User: A phenylalanine on a strand, beside a helix bearing arginines and glutamines, marks this site on a bacterial Dam-replacing domain protein. An antibody Fv is modelled against it.

Target, possibly one domain of the protein: MLACEKTGRDSPSLRGWTVDVLNAVRRLGKSRFSLQELYESEEDLKALHPQNQNVRAKIRQQLQILRDLGLLDFISPGEYSVRN

Starting Fv: VH: DVQLQESGPSLVKPSQTLSLTCSVTGDSVTNQEWSWIRKFPGNRLEYMGFVTPRGNPYYNPSLKSRISITRDTSKNQYYLDLNSVTTEDTATYYCANNRQDYWGQGTLVTVSA VL: DIVLTQSPATLSVTPGNSVSLSCRASQSDYGNYHWYQQKSHESPRLLIKYTSTRLSGIPSRFSGSGSGTDFTLSINSVETEDFGMYFCQQSDEATATFGGGTKLEIK

Predicted starting complex, target first:
Amino acid sequence: MLACEKTGRDSPSLRGWTVDVLNAVRRLGKSRFSLQELYESEEDLKALHPQNQNVRAKIRQQLQILRDLGLLDFISPGEYSVRN
Amino acid sequence: DVQLQESGPSLVKPSQTLSLTCSVTGDSVTNQEWSWIRKFPGNRLEYMGFVTPRGNPYYNPSLKSRISITRDTSKNQYYLDLNSVTTEDTATYYCANNRQDYWGQGTLVTVSA
Amino acid sequence: DIVLTQSPATLSVTPGNSVSLSCRASQSDYGNYHWYQQKSHESPRLLIKYTSTRLSGIPSRFSGSGSGTDFTLSINSVETEDFGMYFCQQSDEATATFGGGTKLEIK
């Protein structure tokens, strides 16, 4: 919902960076994952967003958005759980 | 609709532990991140920390040695303990979900001899 | 540690006029930025999340913008109920930091 409002479209779907990070989480295929595991997608995300100068920081920013959308939980520092 | 309500003492003596309770209705304490925020005299806000759905806390580094945030899932409550308080800890204390779209009404705690 | 500097500290405005409130971060950190209103004797109220996303129920005269280290809350055609304190906040995965606030008062 919040990501949808930021993009200015009526769709409730995720957009841009948020959807790309969510897809990276889903490609891990795990219900629980570490930040370091997600950083393995850095090159893929950089290719999708070549203008970005700090992909890892952007990943961390987007994880907060995904948590607030109810798509994942923070477990402990650097550890996350996918919500079904 | 989520509602939060702070409770605890309004007066605490220096060097004691400040202990507050937040009672949550309309959601389970295991379903969100739940936070504590305080407002000092002079309108300065400080984010204190939160507890995750799994019960693990995150703390503002400035408070790390003195703060504890815990919960009791059977009572649907979460708690703030702030050790070794001084008069500089006088503030209005708020509980809120960590998305901060639901807030308690706040409780003023005065630290005074 | 990030520091958020809000300016001006006090902003006097005649109802009907538009204002912009500034929040400047001490460094660019890819954190998320949010805006809160707090009126006398009330709890803080989240207005804008993620720089520009207005929460449900917040009047359309409130808008947010910014990037990098410079963030702005705009209020078009200020109404009498808008007077009070405004805070920006930066959040990261571990904690959050509030700015010092801007007091919006009647001119």

How should I read the comparisons?

Model: All structures and binding effects here are computed estimates that only experiments could confirm. Each variant is built on the best design so far, the incumbent, and replaces it only by improving on it. H: and L: mark the heavy and light chains, each numbered sequentially, and residues without a prefix belong to the target.

User: L:N32 hydrogen-bonds to the backbone of Q61. I'm worried N to A at position L:32 might wreck binding. Should I be?

Model: No, predicted binding stays about the same. Alanine only grazes Q61 and Q64, and L:E93 loses its salt bridge to R60. New contacts from H:E33, L:Y50 and L:S91 may compensate.

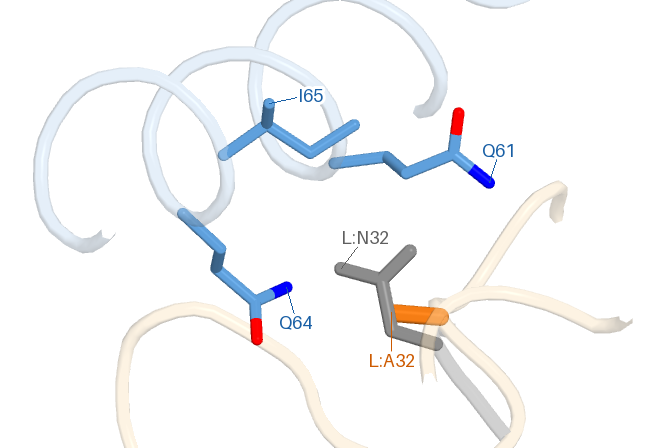
N to A at L:32 near Q61, Q64 and I65, with the old side chain gray, the new one orange and target residues blue. The close-ups each come from a single predicted structure, whose polar contacts are dashed; the text goes by what most predictions agree on, which may be fewer bonds.

User: H:E33 forms a salt bridge with R67, while H:P53 brushes D73 and F74. Does E to W at position H:33, with P to D at position H:53, leave affinity intact?

Model: No, predicted affinity drops sharply, and no reliable pose emerges. Losing the salt bridge and placing an acid near D73 could both hurt, but their effects cannot be separated here.

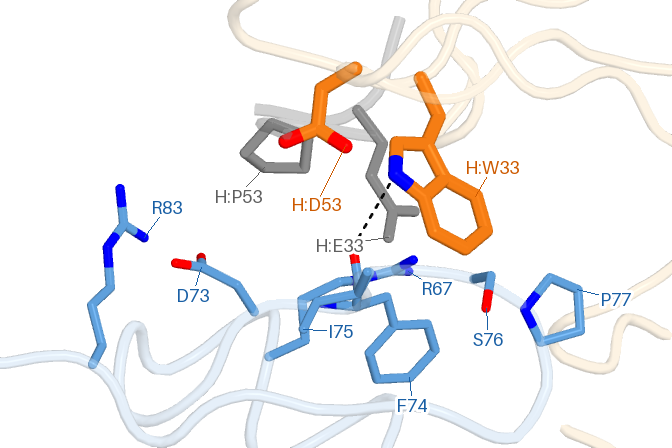
E to W at H:33 and P to D at H:53, with R67, D73, F74 and R83.

User: H:R99 rests against D68 and hydrogen-bonds to its backbone. How does R to Y at position H:99 alter recognition?

Model: Modelled recognition worsens. Tyrosine keeps those contacts and adds packing on R67, so the contacts don't explain the loss. A broad, rigid ring may fit awkwardly here.

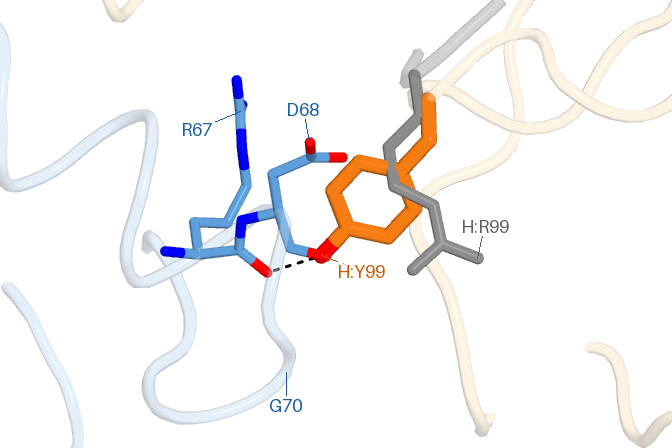
R to Y at H:99 beside R67 and D68.

User: L:R54 has no steady target contact. True or false: the variant with R to E at position L:54 binds less tightly than the incumbent.

Model: False; predicted binding is roughly equal. The pose shifts, glutamate just reaches D10, and L:K49 loses its salt bridge to D68. Position L:54 seems too peripheral for its charge to matter much.

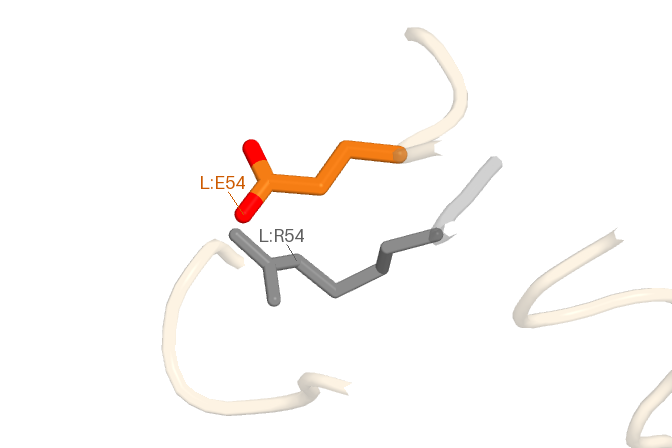
R to E at L:54, with no target residue close enough to draw.

User: The backbone of L:G31 hydrogen-bonds to Q61. What is the binding consequence of G to Y at position L:31?

Model: None, in the prediction. Tyrosine keeps that bond, adds one to N52 and lies against N54, A57, K58 and Q61. But as the pose shifts, L:Y30 leaves N54 and A57, so one ring may simply take over from another.

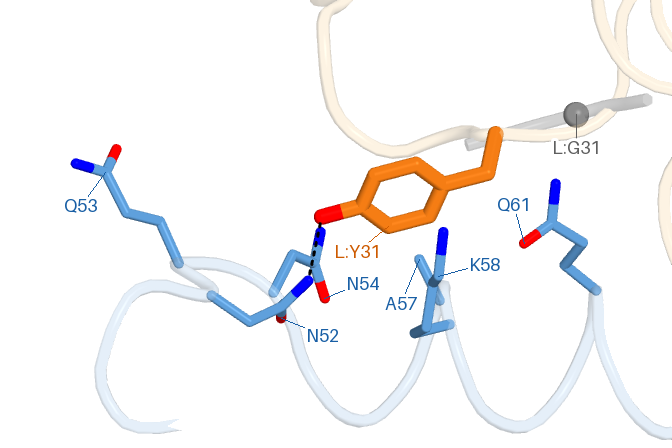
G to Y at L:31 among N52, N54, A57, K58 and Q61.

User: L:E93 touches F74 and forms a salt bridge with R60. Is E to N at position L:93 likely to strengthen binding?

Model: No, it is predicted to weaken it greatly, leaving no dependable pose. The shorter, neutral asparagine presumably cannot replace glutamate's reach and charge. The R60 bridge alone may not explain this, since the L:A32 variant loses it harmlessly.

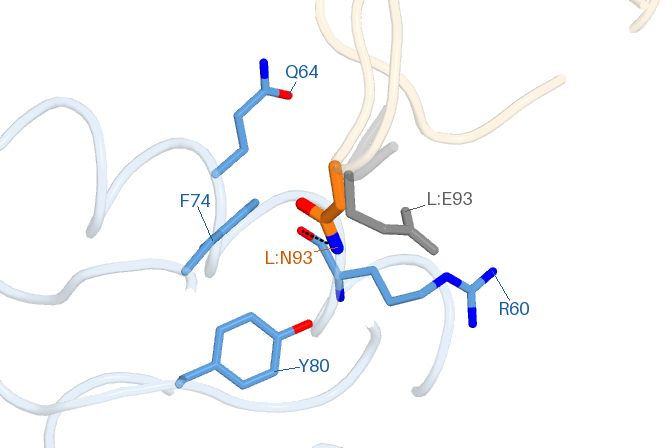
E to N at L:93, with R60, Q64, F74 and Y80.

User: H:P53 makes only glancing contact with D73 and F74. Should I worry that P to R at position H:53 might wreck binding?

Model: No, it is expected to enhance it, and this variant becomes the incumbent. Arginine packs on D73 and forms a salt bridge with it. That pairing apparently outweighs the nearby positive charge of R83, the lost H:N31 bond to R83 and reduced H:E33 packing on R67.

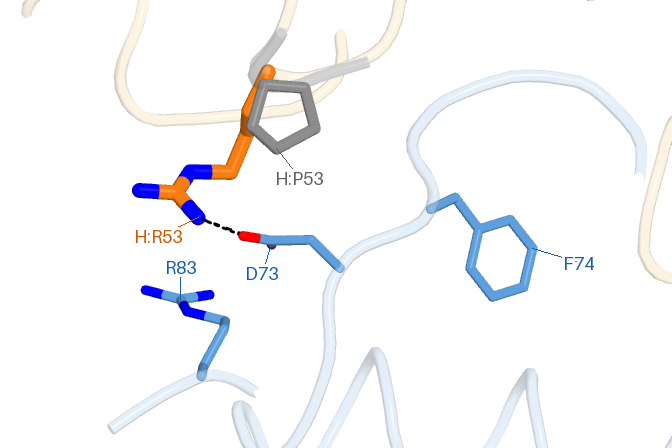
P to R at H:53 beside D73, F74 and R83.

User: H:R54 lies on I75, near the like-charged R32, and L:E93 still pairs with R60. Does affinity survive R to S at position H:54 together with E to K at position L:93?

Model: No, computed affinity falls steeply. Serine makes no steady contact, and lysine bonds to R67 only through its own backbone. Reversing the charge near R60 is a plausible cause, given the asparagine result, but lost I75 packing may contribute.

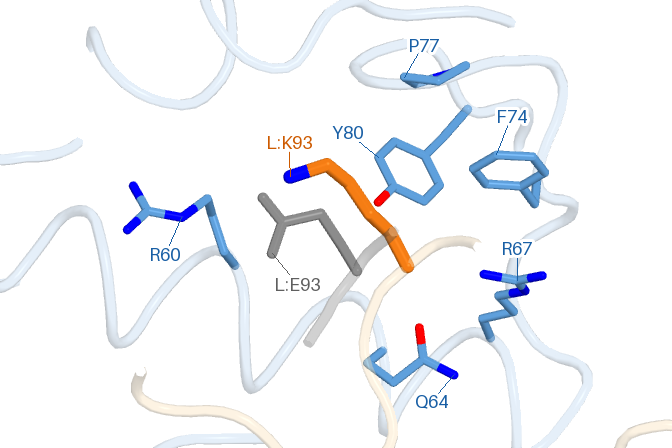
E to K at L:93, with R60, Q64, R67, F74 and Y80.

User: L:Y30 packs on N54, A57 and K58 and bonds to N52 and Q61, while L:L55 has no steady contact. How do Y to D at position L:30 and L to M at position L:55 alter recognition?

Model: Predicted recognition improves, and both mutations enter the incumbent. In a shifted pose, aspartate sits against A57 and forms a salt bridge with R60, while L:N32 gains a hydrogen bond to Q61. Methionine has no lasting contact, so the new charge pair is the likelier cause, though neither mutation is tested alone.

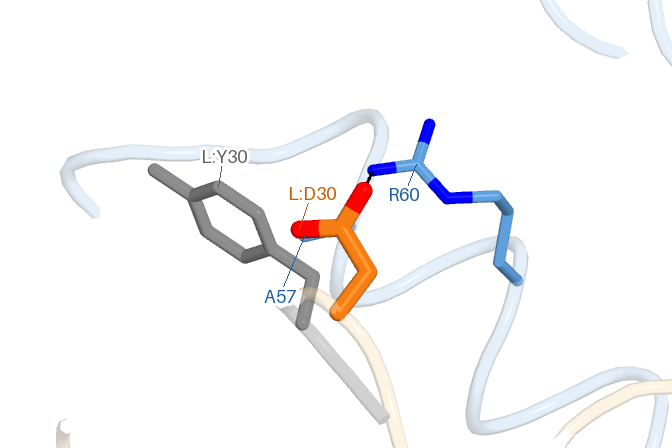
Y to D at L:30 with A57 and R60, the old binder overlaid on the new pose.

User: H:Y58 covers F74, S76 and P77 and hydrogen-bonds to the I75 backbone, while L:T53 grazes L14. True or false: Y to F at position H:58 plus T to F at position L:53 loosens binding.

Model: True, the variant is predicted to bind less tightly. H:F58 keeps the packing but cannot make the hydrogen bond, and L:F53 meets S11 and P12. The pose moves, and H:F50 leaves F74. Either mutation could be responsible.

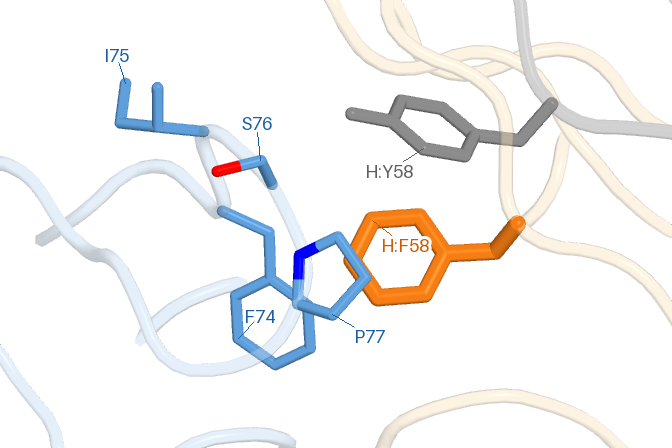
Y to F at H:58 with F74, I75, S76 and P77.

User: Take Y to F at position H:58 alone, removing the hydroxyl that bonds to I75. What is the binding consequence?

Model: Decline, as modelled. The ring still packs and H:N56 picks up the I75 backbone, but the pose shifts, separating L:D30 from its salt bridge with R60 and H:F50 from F74. The hydroxyl probably helps hold the whole Fv in position.

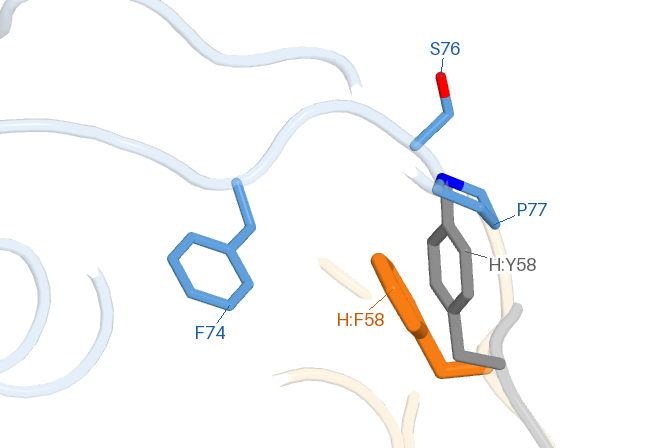
Y to F at H:58 with F74, S76 and P77, the old binder superimposed on the new pose.

User: H:N56 has no steady contact in the incumbent. Is N to R at position H:56 likely to strengthen binding?

Model: No, the prediction is neutral. Arginine merely skims I75 and S76, and neither offers it a negative charge to pair with.

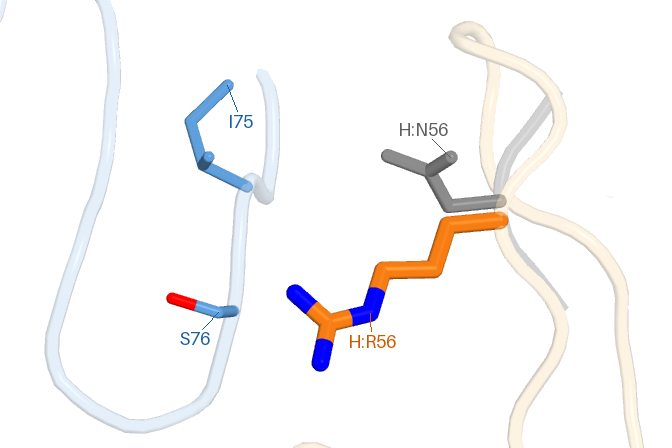
N to R at H:56 near I75 and S76.

User: H:N31 lightly touches R83. I'm worried N to S at position H:31 could ruin binding. Should I be?

Model: No, it seems to leave predicted binding alone. Serine touches R83 just as lightly, so this exchange of small polar residues probably has little to disturb.

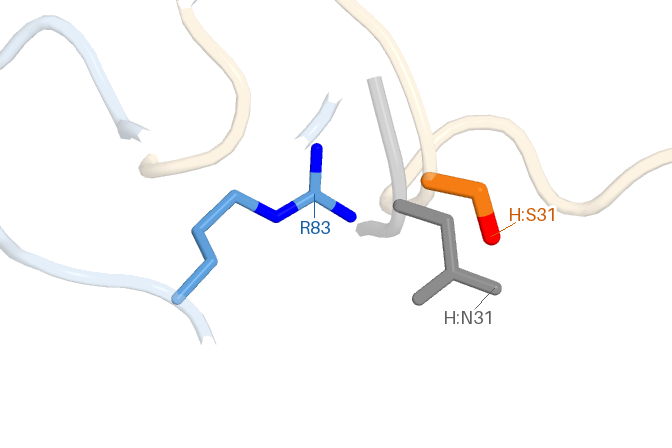
N to S at H:31 near R83.

User: H:R53 packs on D73 and R83 and forms a salt bridge with D73. Does R to Y at position H:53 leave affinity intact?

Model: No, predicted affinity drops. Tyrosine still lies against D73 but loses the salt bridge and the R83 contact. Together with arginine's gain over proline, this suggests that positive charge matters more here than bulk.

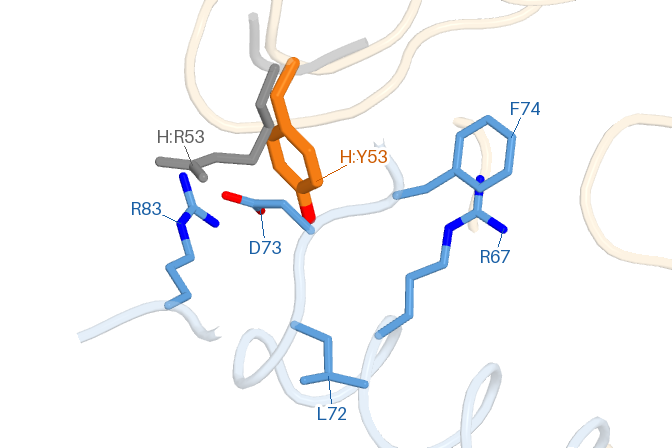
R to Y at H:53, with D73, F74 and R83.

User: L:E93 now packs on F74 and P77 and hydrogen-bonds to Y80 and the G78 backbone, while its own backbone bonds to R67. How does E to G at position L:93 change recognition?

Model: Recognition worsens in the model. Glycine offers only a backbone bond to Q64, and the pose shifts. Even without an R60 bridge, glutamate appears valuable, probably because its stem packs while its carboxylate accepts hydrogen bonds.

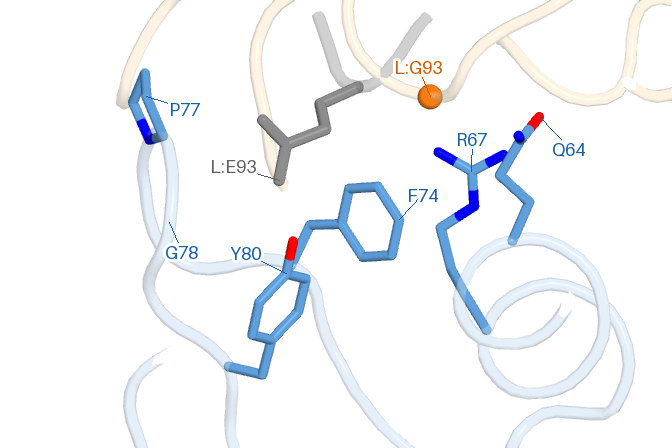
E to G at L:93, with Q64, R67, F74, P77, G78 and Y80.

User: L:T53 grazes L14, and L:A94 grazes F74. True or false: T to F at position L:53 with A to S at position L:94 weakens binding.

Model: False; computed binding is about equal. Phenylalanine finds no steady partner, and serine only brushes F74 and P77. Both positions seem marginal, consistent with H:F58 causing the earlier paired loss.

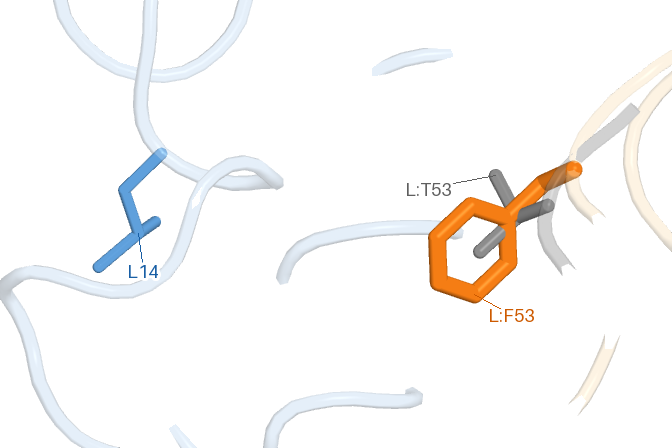
T to F at L:53 near L14.

User: H:R99 now just packs on D68. Give me a verdict on the effect of R to V at position H:99 on binding.

Model: None is predicted. Valine packs on D68 too, so positive charge appears unnecessary. Tyrosine's loss, in an earlier background, more plausibly reflects its shape.

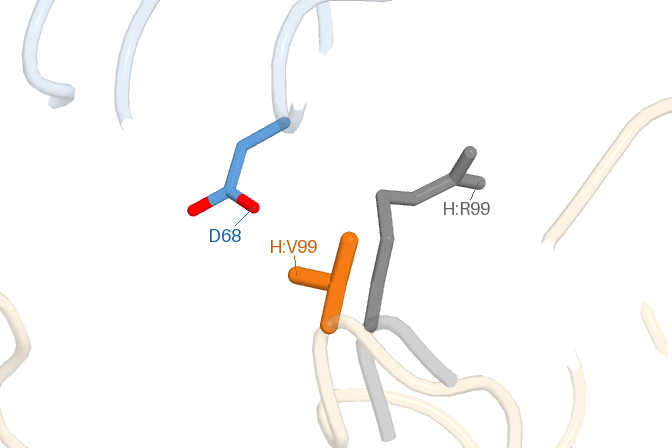
R to V at H:99 beside D68.

User: H:Y58 still bonds to I75 and covers F74, S76 and P77, while L:T95 has no steady contact. Is Y to F at position H:58 with T to H at position L:95 likely to strengthen binding?

Model: No, the model has it weakening. The pose shifts, phenylalanine retains only S76 and P77, and histidine finds no partner. The missing hydroxyl probably suffices as an explanation, since that mutation also loses on its own.

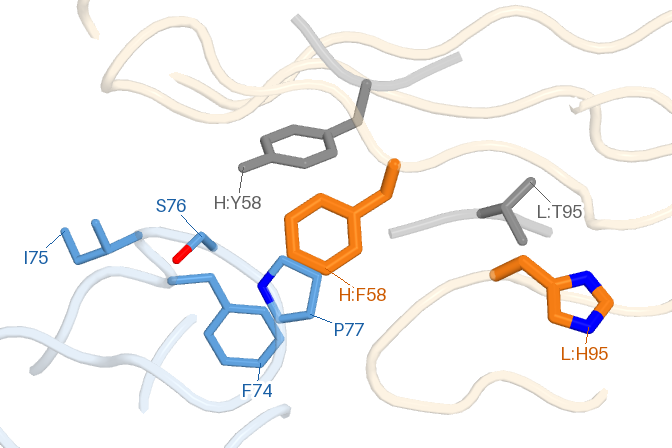
Y to F at H:58 and T to H at L:95, with F74, I75, S76 and P77.

User: Which design comes out best overall?

Model: The one carrying P to R at position H:53, Y to D at position L:30 and L to M at position L:55. It is predicted to bind far better than the starting Fv, with a confidently modelled interface.

Final Fv: VH: DVQLQESGPSLVKPSQTLSLTCSVTGDSVTNQEWSWIRKFPGNRLEYMGFVTRRGNPYYNPSLKSRISITRDTSKNQYYLDLNSVTTEDTATYYCANNRQDYWGQGTLVTVSA VL: DIVLTQSPATLSVTPGNSVSLSCRASQSDDGNYHWYQQKSHESPRLLIKYTSTRMSGIPSRFSGSGSGTDFTLSINSVETEDFGMYFCQQSDEATATFGGGTKLEIK

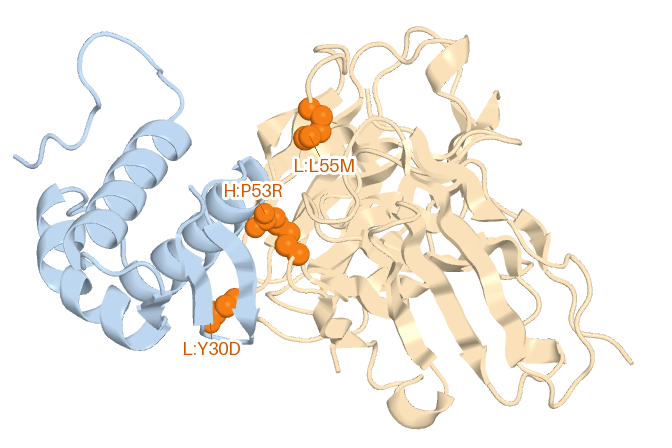
The final complex, with the target pale blue, the binder pale orange and side chains that differ from the start as orange spheres.

User: What does this target want from a binder?

Model: The predictions favor well-placed complementary charges: arginine at H:53 for D73 and, probably, aspartate at L:30 for R60. They also favor glutamate at L:93, reaching G78 and Y80, and tyrosine at H:58, whose ring covers F74, S76 and P77 while its hydroxyl bonds to the I75 backbone.

In the final model, H:F50 and H:T52 also pack on F74, H:E33 pairs with R67, and L:K49 and L:Y50 engage D68, though none of these is tested alone.

The predictions disfavor removing the H:58 hydroxyl, replacing L:E93, putting tyrosine at H:53 or H:99, and combining H:W33 with H:D53. Extra contact alone, as at L:31, brings no expected gain, and neither do the substitutions tried at peripheral positions such as H:31, H:56 and L:54.